An exposed phenylalanine, lying on a helix between a pair of asparagines and an arginine, marks the binding site on the surface composition regulator of Escherichia coli O157:H7. An 81-residue minibinder was edited against this site. All structures and outcomes here were computed by a structure prediction model, so real binding may differ.

Target sequence: MDHSLNSLNNFDFLARSFARMHAEGRPVDILAVTGNMDEEHRTWFCARYAWYCQQMMQTRELELEH

Starting binder: SSPRVRRLLRRLAGMVGFVRLWLIVRMRQGEETTTVVIRTEPRRALEYVEFLLRDAEEAPPDRPVILSFRVEPASAAALRQ

Structure prediction before any mutation:
Amino acid sequence: MDHSLNSLNNFDFLARSFARMHAEGRPVDILAVTGNMDEEHRTWFCARYAWYCQQMMQTRELELEH
Amino acid sequence: SSPRVRRLLRRLAGMVGFVRLWLIVRMRQGEETTTVVIRTEPRRALEYVEFLLRDAEEAPPDRPVILSFRVEPASAAALRQ
């Protein structure tokens, strides 16, 4: 059950950390990472992970211009 | 490396014959505890642990506190000690 915003904050930290891992070129199996999540949390987590991946890719491109 | 990482490495070394394992991560923010179970293999588990610990150590004060990492074989029979 979604009883607390703090549970989503924990998932947010994980999503960002794994996206950072992906942005550094390390393989991440996101389906394995979400293996015990219910469908609602898995969908939210995967969307958050994808969002962080996109943001970190854009930041890397800006840094490479220097 | 930290004592947590060294202890986890010893567990992973003992599980070298297992292709799959469960990496169990417990975290707390405020009064809430979250448990995530990641089905993975020993090398990938180490990378996940190292990266999560690094991010948690560099995080602002409002980040979750990682309570523990555990590894268990994916086989139910192998979970018996």

That phenylalanine, target Phe13, initially lay against binder Met27, Asp55 and Pro64. The binder's second strand hydrogen-bonded to target Asn10 and Asn36, while its second helix covered target Leu14, Phe18 and Met21.

## Variant 1: R28H

With R28H, the modelled interaction became much stronger, and the edit was carried forward. Both arginine and histidine at this binder loop position only grazed target Asn10, so direct contact did not explain the gain. Nearby, binder Met27 gained a backbone hydrogen bond to target Asn10, and binder Gln29 bonded to the backbone of target Asn9. Histidine may have favored a better-fitting loop shape.

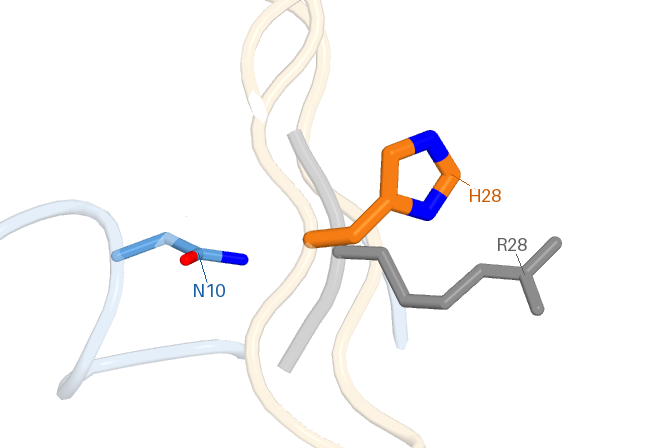
R28H beside target Asn10, with the old side chain in gray, the new one in orange and the target in blue. Here and below, any dashes link polar atoms that lie close in one sampled model; the text goes by what most predictions agree on, which may be fewer bonds.

## Variant 2: H28Q and Q29H

Together, H28Q and Q29H reduced predicted binding and were dropped. Binder His29 still hydrogen-bonded to target Asn10 but lacked glutamine's bond to the backbone of target Asn9. Binder position 28 remained marginal to the interface, and neither edit could be singled out as the cause.

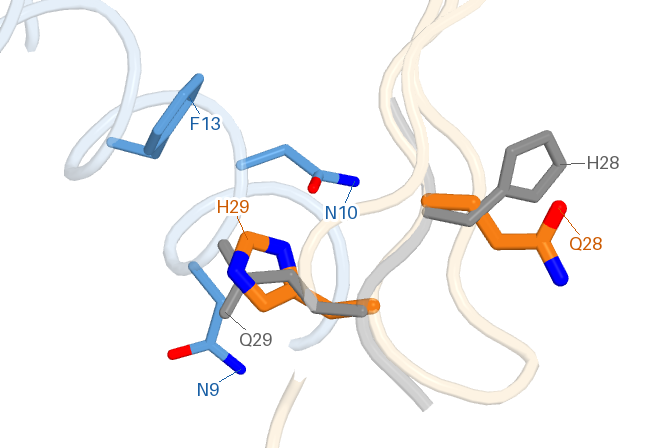
H28Q and Q29H with target Asn9, Asn10 and Phe13.

## Variant 3: V65F

V65F was predicted to be deleterious and was discarded. Valine and phenylalanine on the binder's third strand both rested against target Phe13, so the ring found no new partner. Binder Met27 lost its backbone bond to target Asn10, suggesting that the added bulk disturbed the neighboring fit.

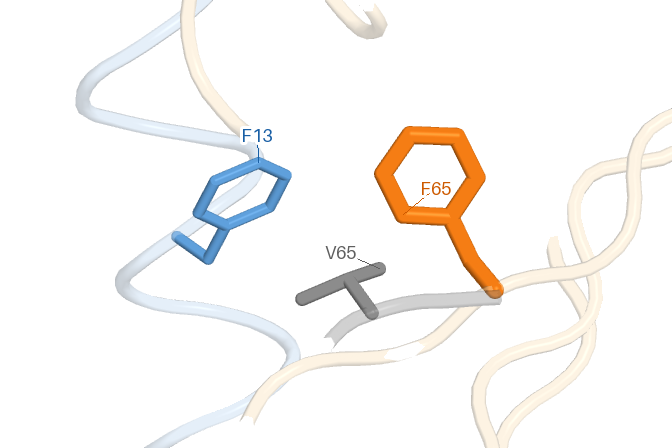
V65F at target Phe13, with the old binder laid onto the new pose.

## Variant 4: M27I and T34S

Combining M27I with T34S left predicted binding essentially unchanged, and neither was kept. On the binder's first strand, Ile27 preserved methionine's contacts with target Asn10 and Leu14. On its second, Ser34 kept the hydrogen bond to target Asn10 but lost contact with target Phe11, consistent with retaining threonine's hydroxyl while giving up its methyl.

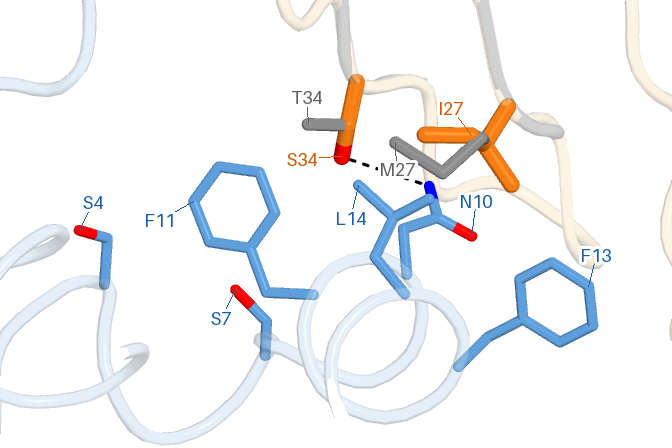
M27I and T34S among target residues including Asn10, Phe11 and Leu14.

## Variant 5: T35H

T35H was predicted to be neutral. Threonine on the binder's second strand had only brushed target Asn36, whereas histidine made a backbone hydrogen bond to it. That bond brought no evident advantage, and threonine stayed.

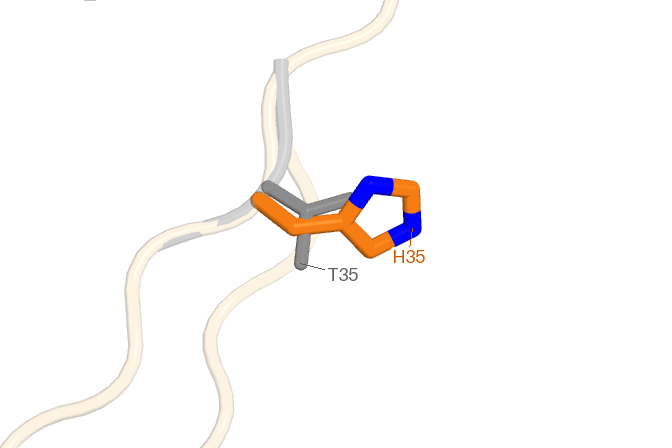
T35H, with no target residue close enough to be drawn.

## Variant 6: T33P

Predicted affinity probably decreased with T33P, which was set aside. Either residue in this binder loop made only glancing contact with target Asn10, but binder Met27 lost its backbone bond to that asparagine. Proline restricts the backbone and may have shifted the loop.

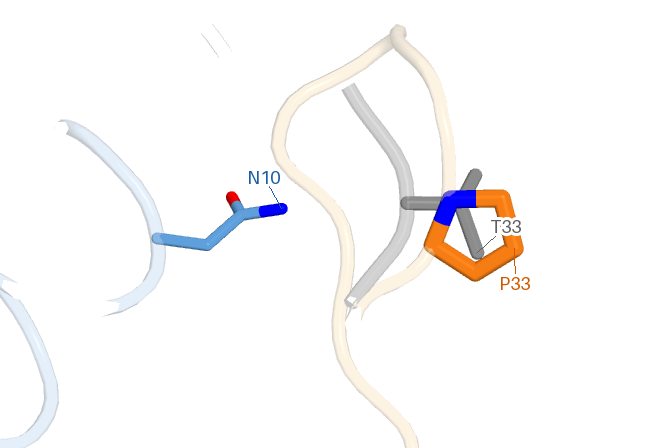
T33P near target Asn10.

## Variant 7: M27I

Alone, M27I made no appreciable difference to predicted affinity and was not retained. The backbone bond to target Asn10 survived, as did packing against target Asn10 and Leu14. A branched hydrophobic side chain apparently served as well as a flexible one.

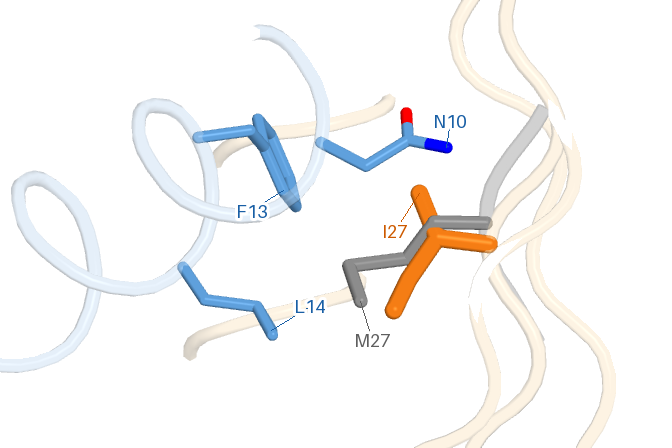
M27I with target Asn10, Phe13 and Leu14.

## Variant 8: V37K

After V37K, the modelled interaction was about as strong as in the best design so far, which stayed in place. Lysine on the binder's second strand lost valine's packing against target Asn36 but kept the backbone hydrogen bond, a contact that many side chains can support.

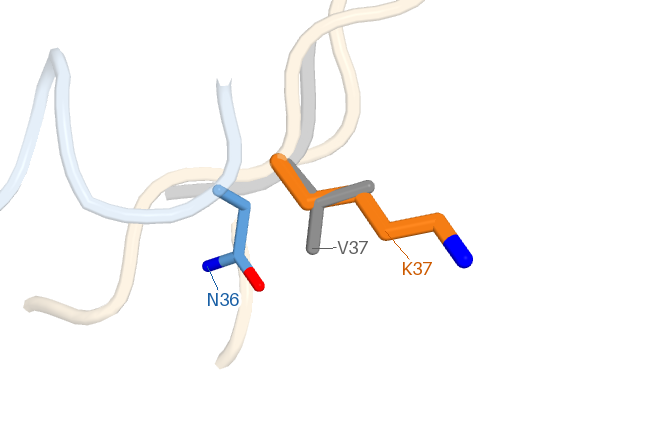
V37K beside target Asn36.

## Variant 9: T35Y

Predicted binding was unchanged by T35Y, and the edit was left out. Tyrosine made no lasting target contact, where threonine had skimmed target Asn36. Together with the histidine result, this suggested that the side chain at binder position 35 contributed little.

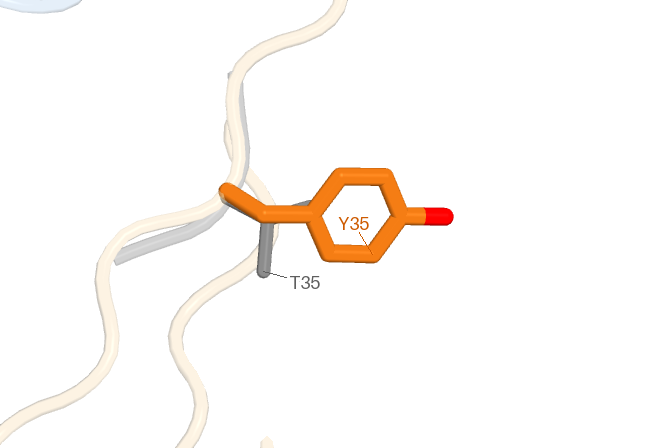
T35Y, with no target residue within drawing distance.

## Variant 10: R44V

R44V was predicted to destabilize the complex, so arginine stayed. From the binder's second helix, Arg44 had rested against target Pro27, whereas valine made no stable contact, probably because it was too short. Binder Gln29 also lost its hydrogen bonds to target Asn9 and Asn10, so the effect may not have been purely local.

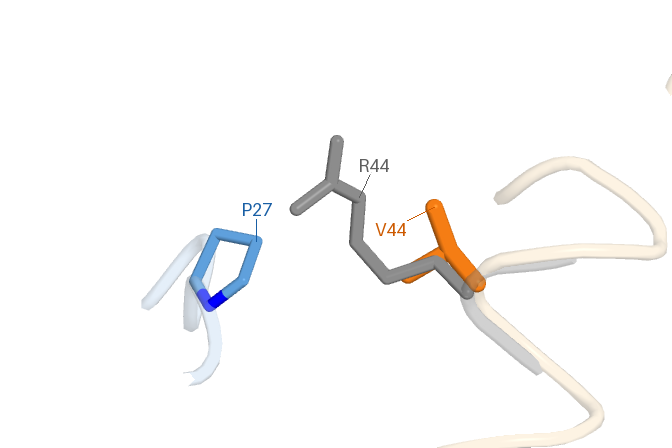
R44V near target Pro27.

## Variant 11: F51W

Predicted affinity increased slightly with F51W, making this the best design so far. On the binder's second helix, tryptophan kept phenylalanine's contacts with target Met21, Glu24 and Arg26, while also lying against target Arg20 and hydrogen-bonding to the backbone of target Ser17. Its larger ring and NH donor plausibly suited this partly polar patch. Salt bridges from binder Glu47 and Arg54 were lost, perhaps limiting the gain.

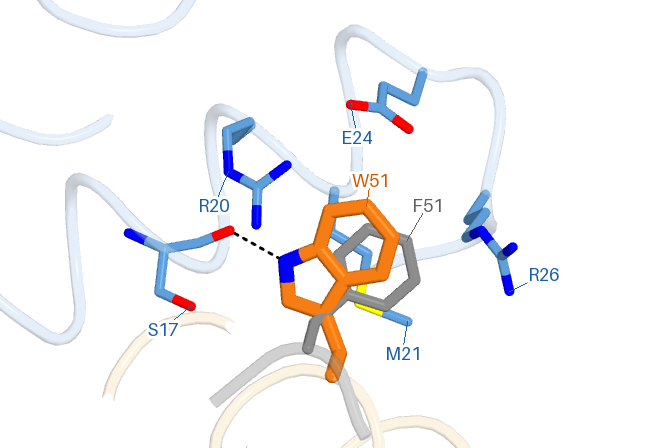
F51W with target Ser17, Arg20, Met21, Glu24 and Arg26.

## Variant 12: E32D

The modelled interaction got weaker with E32D, which was rejected. Glu32 in the binder loop had hydrogen-bonded to target Asn9 and made a backbone bond to target Asn10. Aspartate bonded to target Ser4 and Asn6 instead. Since the charge was the same, the shorter reach or an altered loop shape was the likelier cause.

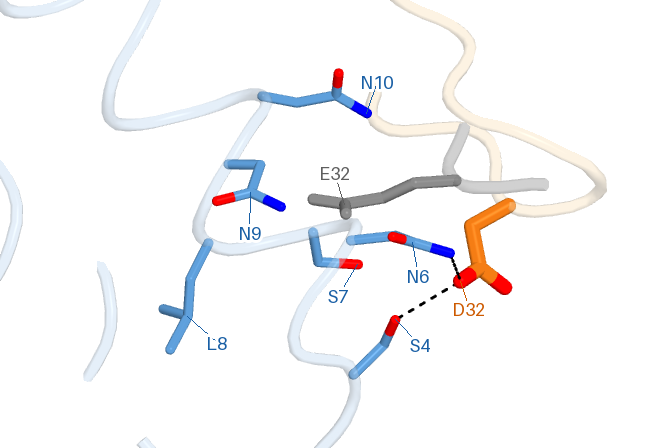
E32D alongside target residues including Ser4, Asn6, Asn9 and Asn10.

## Variant 13: V37S

V37S had a neutral predicted effect and was not adopted. Serine still touched target Asn36, although the backbone hydrogen bond was gone. Lysine had kept that bond and lost the packing, so neither contact alone appeared essential.

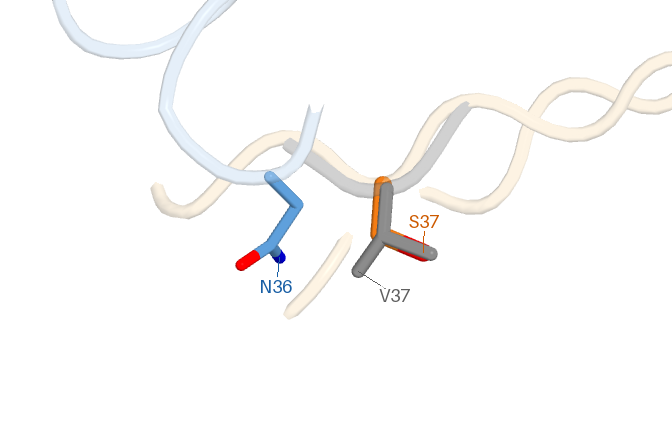
V37S beside target Asn36.

## Variant 14: A56Y

A56Y left predicted affinity about where it was, and alanine remained. Both residues, on the binder's second helix, contacted target Phe13. As at binder position 65, offering that phenylalanine an aromatic neighbor brought no predicted benefit.

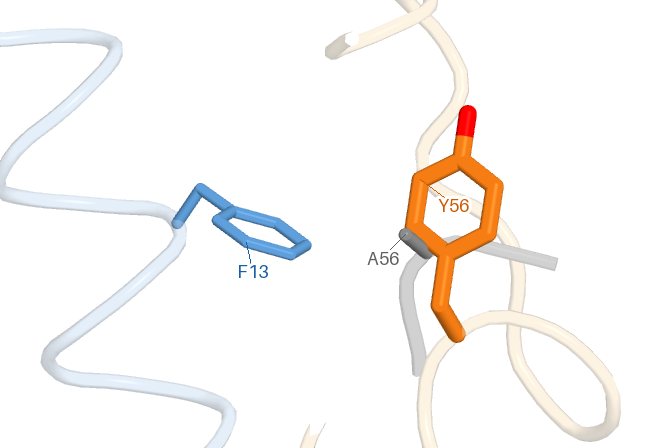
A56Y next to target Phe13.

## Variant 15: T33N

With T33N, predicted binding held steady, and the edit was not kept. Asparagine only skirted target Ser7 and Asn10, much as threonine had skirted the latter. Binder Thr34 gained a hydrogen bond to target Ser7 while binder Gln29 lost its bonds to target Asn9 and Asn10, changes that may have offset each other.

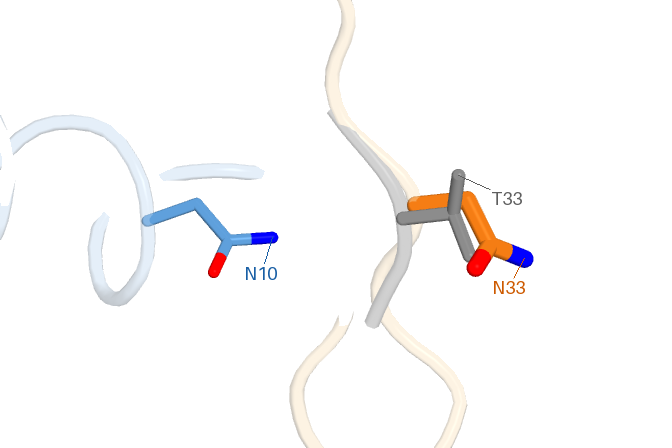
T33N near target Asn10.

## Variant 16: M27D and W51F

The pair M27D and W51F was predicted to be neutral and was not carried forward. Binder Asp27 left target Asn10 and Leu14 for the polar Asn6, while binder Val25 took up a backbone bond to target Asn10. Binder Phe51 lost the hydrogen bond to target Ser17 but kept the packing. The rearranged strand may have compensated, although the two effects could not be separated.

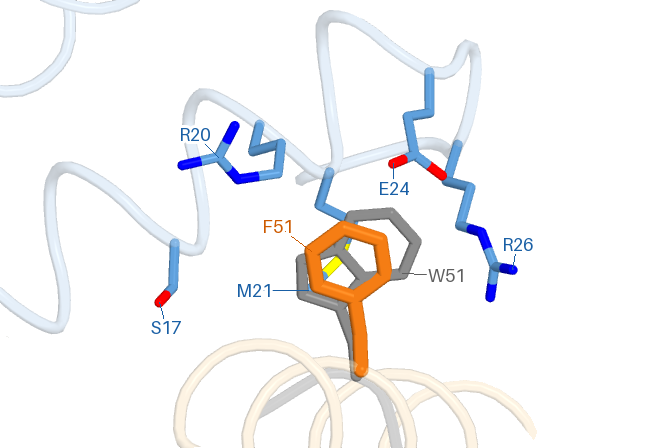
W51F with target Ser17, Arg20, Met21, Glu24 and Arg26.

## Variant 17: Q29S and D55Q

Q29S and D55Q together slightly improved predicted binding, and both were kept. Binder Ser29 gave up glutamine's contacts with target Asn9 and Asn10. On the binder's second helix, Gln55 still lay against target Phe13 and Ser17, but lost the hydrogen bond to that serine and replaced the salt bridge to target Arg20 with a hydrogen bond. Binder Val25 gained a backbone bond to target Asn10 and packing against target Leu14. This adjustment may have outweighed the losses, but neither edit could be credited alone.

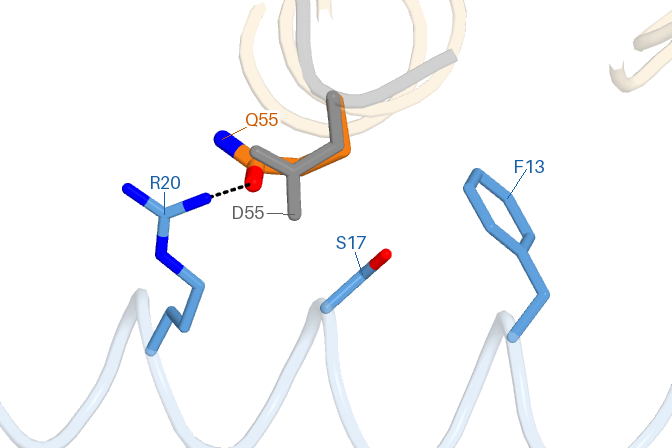
D55Q with target Phe13, Ser17 and Arg20.

## Variant 18: W22F

W22F was predicted neither to stabilize nor to destabilize the complex, and tryptophan stayed. Neither ring at this position on the binder's first strand made a persistent target contact, which probably explained the tolerance.

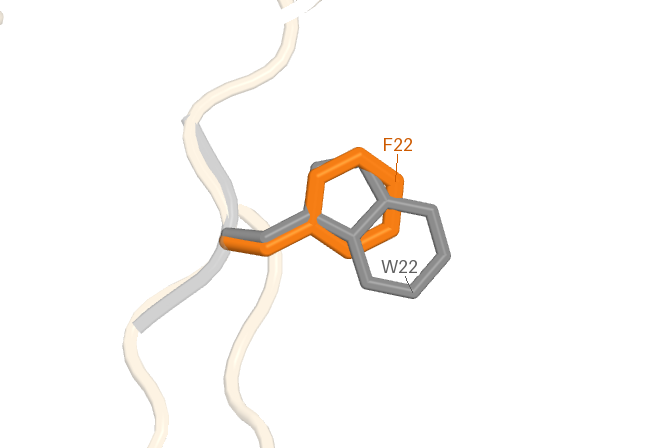
W22F, with no target residue near enough to show.

## The final design

Variant 17 was the best overall. It carried R28H, Q29S, F51W and D55Q, its interface was modelled with confidence, and its predicted binding was greatly improved over the start.

Final binder: SSPRVRRLLRRLAGMVGFVRLWLIVRMHSGEETTTVVIRTEPRRALEYVEWLLRQAEEAPPDRPVILSFRVEPASAAALRQ

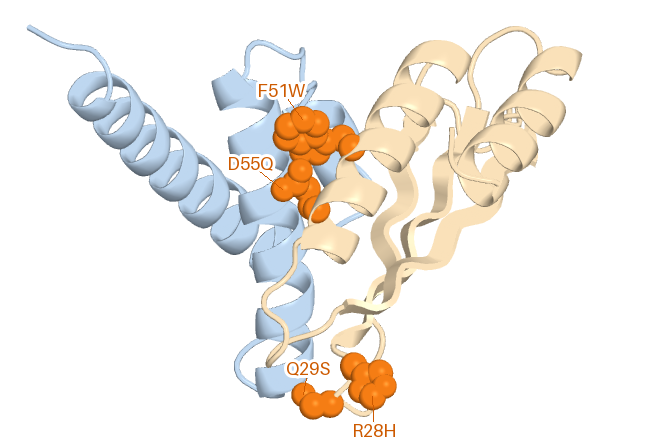
The final complex, with the target in pale blue, the binder in pale orange and the side chains that differ from the start as orange spheres.

## What this target wants

The predictions favored a binder that surrounded target Asn10 with hydrogen bonds, through backbone contacts from binder Val25, Met27 and Glu32 and a small hydroxyl-bearing residue at binder position 34. In the intervening binder loop, histidine was much preferred to arginine at 28, apparently indirectly, and glutamate was preferred to aspartate at 32.

Hydrophobic and aromatic side chains at binder positions 25, 36, 48 and 52 covered target Leu14, Phe18 and Met21. On the binder's second helix, the predictions favored a long arginine at 44 to reach target Pro27 and, slightly, tryptophan at 51 to combine packing with a bond to target Ser17. Polar binder Gln55 and acidic Glu58 met target Arg20.

Changes at binder positions 22, 35 and 37 offered little. The predictions argued against shortening binder residues 32 or 44, placing a bulky ring at 65 beside target Phe13, combining H28Q with Q29H and, probably, introducing proline at 33.